Target, a GNAT acetyltransferase domain-containing protein from Acetobacteraceae: MTPLIRPLQPEEMPALVALHAASFAALATAAYPPELVPAYTAMLNAPDYAPEVLASDLWVAEGAGTLLGSAGWGSQEGEVARIRKVFVHPDAARQGLATRLVRAAEDRARTAGHRRFVLRAYLGAVPFYESLGYVADRPGERPLGGGLSMPVLFMRKG

Starting binder, a 125-residue nanobody: QVQLVESGGGSVQAGGSLRLSCAASGSTDGIGSMGWFRQAPGKEREGVAALFLNFPFTYYANSVKGRFTVSLDNAKNTVYLQMNSLKPEDTALYYCAANVKSYGSGSNFRYYSYWGQGTQVTVSA

A model of the two together, with the target as the first chain:
Amino acid sequence: MTPLIRPLQPEEMPALVALHAASFAALATAAYPPELVPAYTAMLNAPDYAPEVLASDLWVAEGAGTLLGSAGWGSQEGEVARIRKVFVHPDAARQGLATRLVRAAEDRARTAGHRRFVLRAYLGAVPFYESLGYVADRPGERPLGGGLSMPVLFMRKG
Amino acid sequence: QVQLVESGGGSVQAGGSLRLSCAASGSTDGIGSMGWFRQAPGKEREGVAALFLNFPFTYYANSVKGRFTVSLDNAKNTVYLQMNSLKPEDTALYYCAANVKSYGSGSNFRYYSYWGQGTQVTVSA
Repeated sequence: MTPLIRPLQPEEMPALVALHAASFAALATAAYPPELVPAYTAMLNAPDYAPEVLASDLWVAEGAGTLLGSAGWGSQEGEVARIRKVFVHPDAARQGLATRLVRAAEDRARTAGHRRFVLRAYLGAVPFYESLGYVADRPGERPLGGGLSMPVLFMRKG
Repeated sequence: QVQLVESGGGSVQAGGSLRLSCAASGSTDGIGSMGWFRQAPGKEREGVAALFLNFPFTYYANSVKGRFTVSLDNAKNTVYLQMNSLKPEDTALYYCAANVKSYGSGSNFRYYSYWGQGTQVTVSA
């Protein structure tokens, strides 16, 4: 069954947060110290996470009533779109779903007039974004609260 | 504030080696990552290699994997790029970059990116 890619419905926010948590926990095993998982989970459950999600053009992949992935985009200056909130459930990770989600978000951003894309890659995902034509722009850090941060790689395409 | 000074660039024949250095000075306690980026004429800047302090992750662009090695000397706040088996397509201006956190009040912090002036690497056929 091919997952359906469609807009997020706001009532699905608890399921989306669970998806993001599961995806990050699986990704972090290979790339980050284990203590970052609870800090990331706390950030996902903070009151400002849902507004941040809803402020972007976010779509989900659904299969058999289950959220399997997400990807979205938001405007930046200069006809640049930031791709964000890219997560795939570990159980669906081997199916090309992240590629479909990111390409769909890029296509929606192009339709809205954006030609260049930027993103903040979690380190375990860097080879994936390279396969989609992204190149490293600069190293960076993502704050997690409580004085913790996680390293990322800012990347661009176009 | 952090200043980054690159050195070690130059001209070399294809197949040769160079070692670039990037010394960081100033308020270096907050450096979270350092890396090398390059820009060839008529091309956009691209990442070459980066390391993240206190994390077991090292980034290499696919075009340099197996040929280039990035390393850090913490005692000298210096990052190195060992470039072996150089090819004419490695010709570029090479920049060092650092990402630095700076704490404000409480546990809040911001990140600032600092860049060196660049050092030229030219690889002749």

The site centres on the target's strand residues A136 to P143 and S149 to R156, with L123, V126 and E130 on a neighbouring helix. It mixes nonpolar surface, exposed backbone and charged side chains. Numbering runs sequentially along each chain and follows no antibody scheme. Every structure and change in binding described here is predicted, and none is measured. Each mutant is compared with its parent, the best design up to that point.

What do G32V and F55V together do to binding? They are predicted to strengthen it. In CDR1, G32 only grazes target E141, whereas valine rests against it. In CDR2, F55 lies against target Y32, P33, L36 and P151, while the smaller valine meets A31, Y32, L123 and P151. Better nonpolar fit at either position could explain the gain. This mutant becomes the parent.

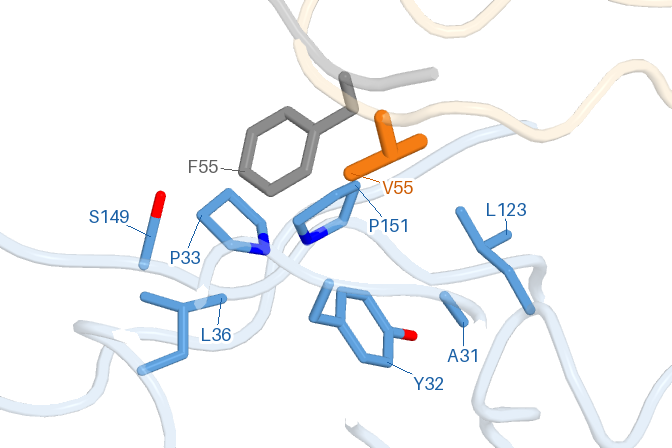
F55V among target A31, Y32, P33, L36, L123 and P151, with the old side chain gray, the new one orange and target residues blue. Throughout, dashed lines are the polar contacts of just the one model drawn; the description keeps to bonds found in a majority of the models.

How does the mutant with N99A and R110N bind compared with the parent? Far more weakly, by prediction. Both positions are in CDR3, where N99 brushes target P139, G140 and E141, and R110 has no lasting contact. The mutant cannot be placed reliably on the target, and such sparse contacts do not explain the loss. The parent stays.

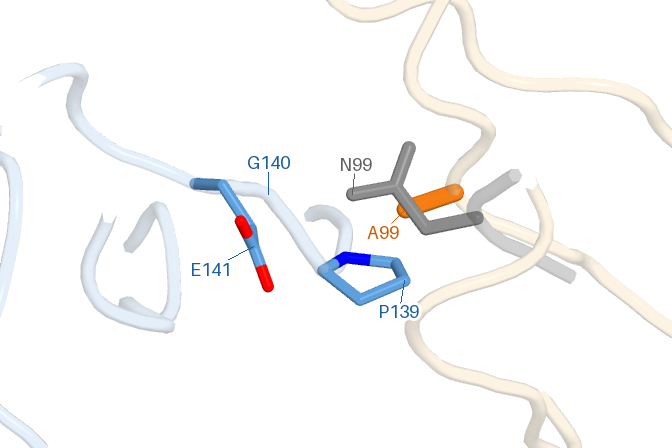
N99A beside target P139, G140 and E141.

What is the expected outcome of V32L, F109S and Y111R? Binding is likely impaired, so the parent stays. Leucine keeps position 32 against target E141, but in CDR3, serine gives up F109's contact with target G147. Y111 lies against target E141 and S149 and hydrogen-bonds to S149. Arginine instead meets E141 and P143 and bonds to the E141 backbone, bringing its positive charge near target R120. Repulsion and lost aromatic packing may both contribute.

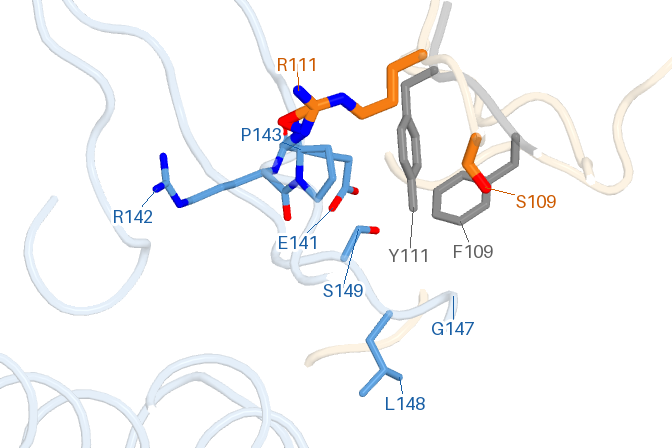
Y111R and F109S with target E141, P143, G147 and S149.

Which way does predicted affinity move with R110N and Y111N? Sharply downward, and the pair is not kept. R110 has no stable contact to lose, but a short asparagine may be unable to cover target E141 and S149 as Y111 does. No dependable bound structure emerges to check this.

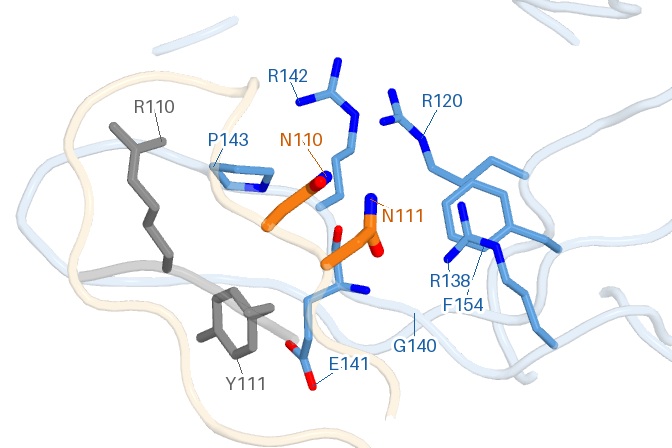
Y111N and R110N laid onto the parent's pose, near target R120, R138, E141 and F154.

What does Y111N alone do to binding? It greatly weakens predicted binding and leaves the nanobody's placement uncertain. This parent, which is retained, seems to rely on the tyrosine ring lying against target E141 and on its hydrogen bond to target S149.

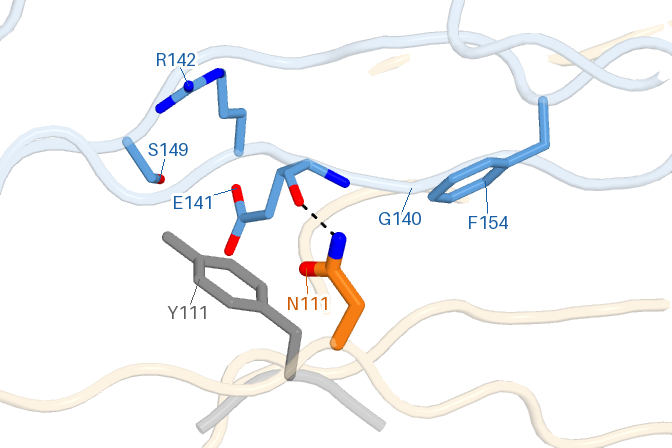
Y111N near target E141, S149 and F154.

How does the mutant with P56H, Y59L and Y111L compare with the parent? It is predicted to bind much more weakly, with no trustworthy pose, and is dropped. In the parent's CDR2, P56 skims target A30 and A31, while Y59 nestles against V126, E130, A136 and L153 and hydrogen-bonds to E130. Leucine can supply neither that bond nor Y111's bond to target S149. Those are plausible costs, though no one substitution can be singled out.

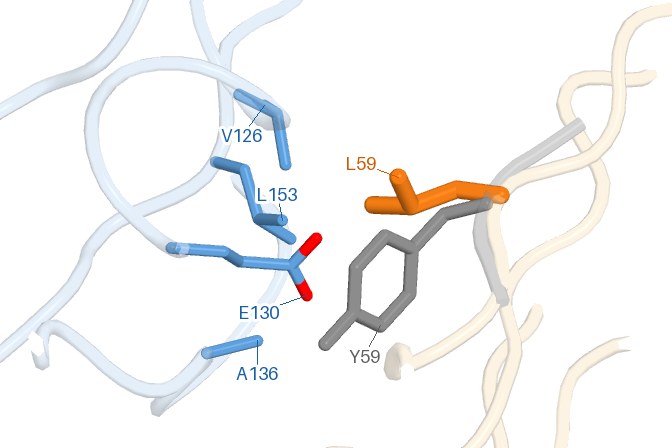
Y59L laid onto the parent's pose, among target V126, E130, A136 and L153.

What outcome is expected from F57M, Y111L and S113D? Binding is likely much impaired, and the parent stands. F57 in CDR2 covers target L123 and V126, Y111 engages E141 and S149, and S113 in CDR3 lightly touches R138 and P139. Removing two aromatic rings may cost too much packing, but the mutant's own contacts cannot be assigned with confidence.

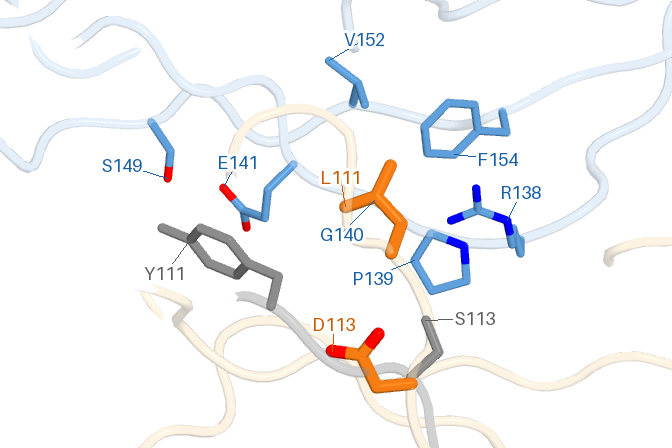
Y111L and S113D laid onto the parent's pose, near target R138, P139, E141 and S149.

In which direction does S105Q move the computed affinity? Upward, and this mutant becomes the parent. Neither serine nor glutamine at this CDR3 position touches the target consistently, although binder P56 now settles against target A31. The effect may be indirect, since local contacts do not account for it.

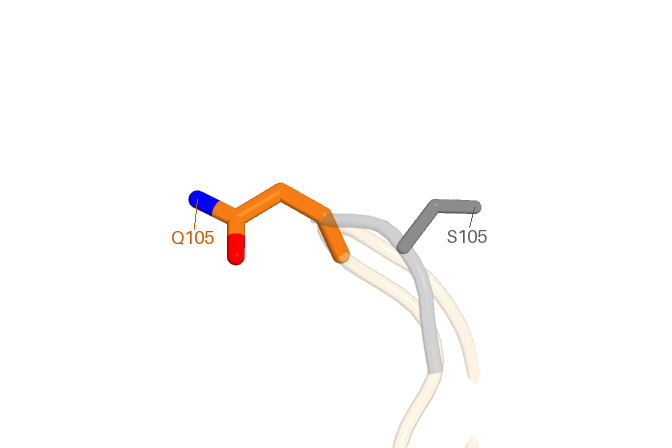
S105Q, with no target residue close enough to be drawn.

What do G106S and Y111N do to binding? They are predicted to weaken it severely, and the parent is kept. G106 in CDR3 makes no persistent contact, and the mutant has no well-defined pose. Losing Y111's hold on target E141 and S149 would fit the result for Y111N alone, though replacing a flexible glycine could also matter.

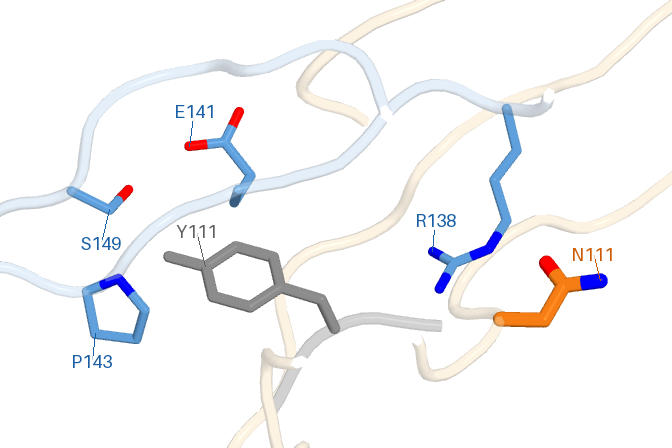
Y111N laid onto the parent's pose, near target R138, E141, P143 and S149.

How does the N99A mutant bind compared with the parent? Much more weakly in the model, so it is set aside. Asparagine's glancing contacts with target P139, G140 and E141 give way to alanine packed against P139. Binder Y111 gains target P143, while binder P56 loses target A31. These modest changes do not readily explain so large a drop.

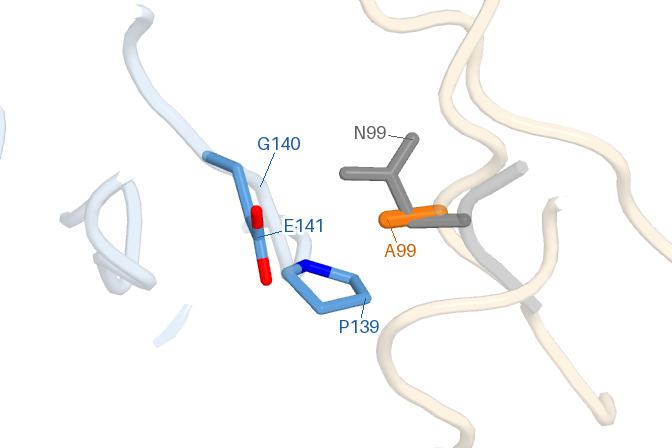
N99A with target P139, G140 and E141.

What is the expected outcome of combining N99A, R110N and Y111N? Binding is likely much improved, and this mutant becomes the parent. The nanobody shifts on the target. A99 sits against target P139 and G140, N110 remains without a stable partner, and N111 only grazes target R138 and F154, giving up the tyrosine's contacts with E141 and S149.

Other CDR3 residues take up the interface. A97 meets target P139, K101 meets S149, and the S102 backbone hydrogen-bonds to E141. Binder F109 now lies among target R82, V118, L119, R120 and F154. Meanwhile, binder V32, V55 and P56 lose contact with target E141, P33 and A31, respectively. N99A and Y111N each fare badly in earlier parents, alone or paired with R110N, which suggests that the three together permit a loop arrangement that the partial changes do not.

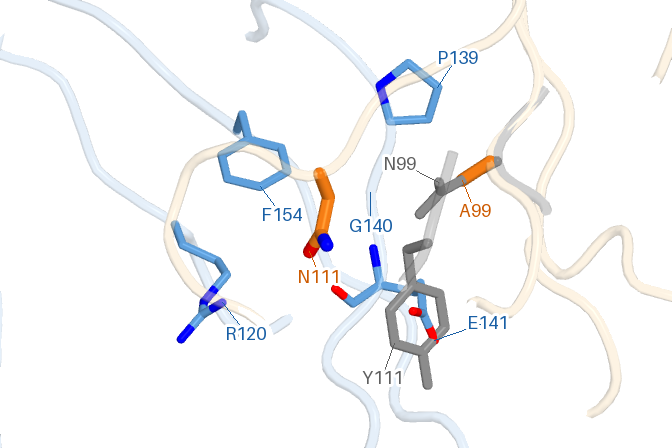
Y111N and N99A near target R120, P139, G140, E141 and F154, with the old binder laid onto the new pose.

Which way does predicted affinity move with F57W, Y59N and F109P? Steeply downward, with no reliable pose, so the parent remains. Tryptophan adds bulk where F57 meets target L123. Asparagine is probably too short to reproduce Y59's packing and its bond to target E130. Proline removes F109's ring from the patch around target V118 and F154, and it constrains a backbone that hydrogen-bonds to target R138. Any of these could contribute.

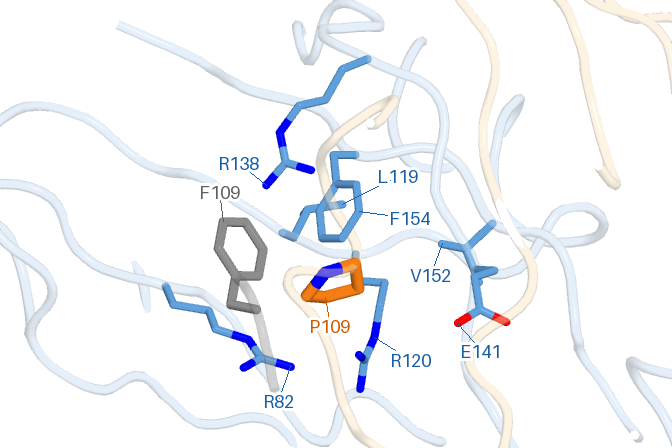
F109P laid onto the parent's pose, among target R82, L119, R120, R138 and F154.

What does S113L do to binding? It is predicted to weaken it greatly and is not kept. In this parent, S113 fits against target P139, while the leucine mutant cannot be positioned with confidence. The space there may be too tight for a large, branched side chain.

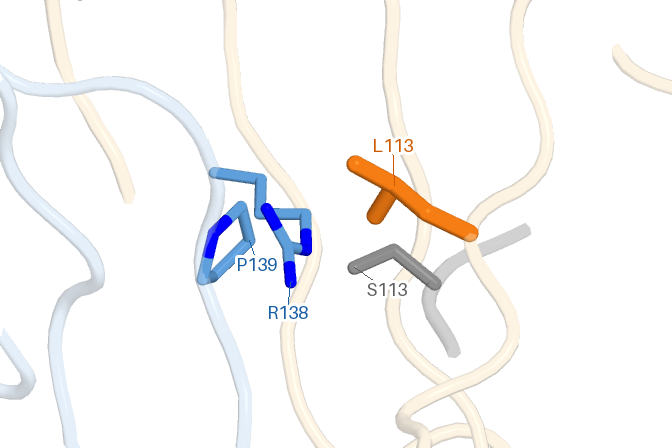
S113L beside target R138 and P139.

How does the mutant with S33A and A97F bind relative to the parent? More weakly, by prediction, so the parent stays. In CDR1, S33 skims target P139 and G140, and alanine rests on P139. Phenylalanine at 97 touches P139 as alanine does, but the pose shifts. Binder V32 and F52 gain contacts with target E141 and P139, and binder K65 forms a salt bridge with E130. However, framework R45 and G47 lose hydrogen bonds to the target backbone at D137 and A136, and framework E44 loses its packing against R156. The larger ring may push the framework away from the strand, although its effect is not isolated.

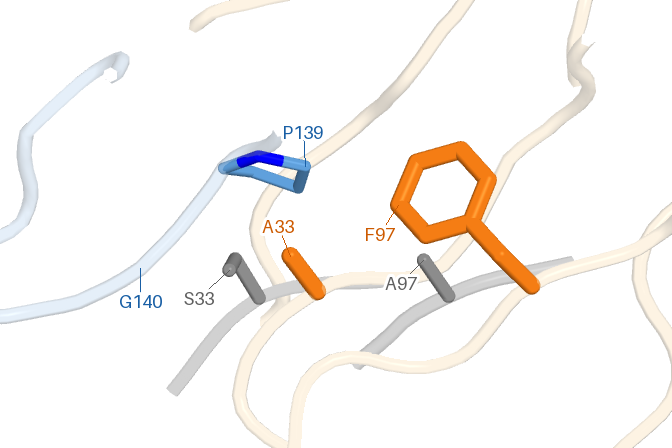
A97F and S33A beside target P139 and G140.

What binding outcome is expected for K101T? It is likely much impaired, and the substitution is rejected. Lysine lies along target S149 and hydrogen-bonds to the G147 backbone. Threonine keeps no steady contact, and binder E44 also loses its packing against target R156. The shorter side chain probably lacks the necessary reach.

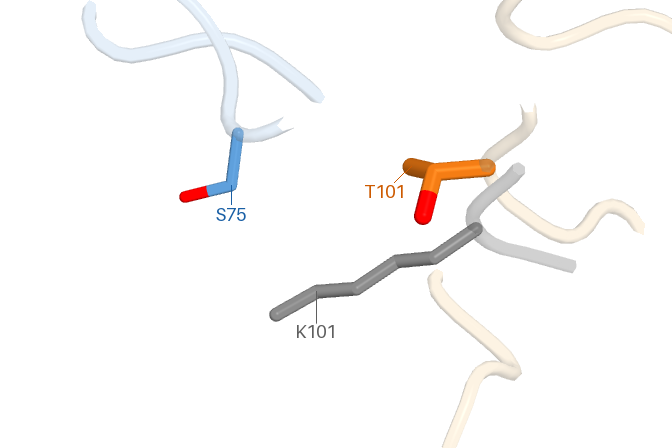
K101T with target S75, the old binder laid onto the new pose.

The best design carries G32V, F55V, N99A, S105Q, R110N and Y111N, and it is predicted to bind far better than the starting nanobody, with a confidently modelled interface.

Final sequence: QVQLVESGGGSVQAGGSLRLSCAASGSTDGIVSMGWFRQAPGKEREGVAALFLNVPFTYYANSVKGRFTVSLDNAKNTVYLQMNSLKPEDTALYYCAAAVKSYGQGSNFNNYSYWGQGTQVTVSA

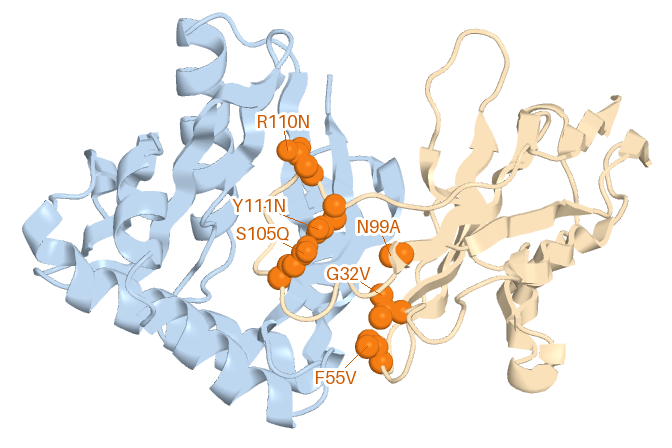
The final complex, with the target pale blue, the binder pale orange and side chains that differ from the start shown as orange spheres.

The predictions favor a binder whose framework lies closely along the target strand from A136 to P139. Aromatic F37 and W115 cover this stretch, R45 and G47 hydrogen-bond to its backbone, and complementary charges pair binder E44 with target R116 and R156, and binder R45 with target D137. In CDR2, they favor nonpolar F52, V55 and F57 over target L123, P151 and L153, together with a tyrosine at 59 that both packs and bonds to target E130.

In CDR3, the favored arrangement has small residues at 97, 99 and 113 around target P139, a long lysine at 101 reaching target G147, a serine at 102 bonding to target E141, and an aromatic ring at 109 against the patch around target F154. The predictions argue against adding bulk beside target P139, shortening K101, or adopting N99A or Y111N without the rest of the N99A, R110N and Y111N set.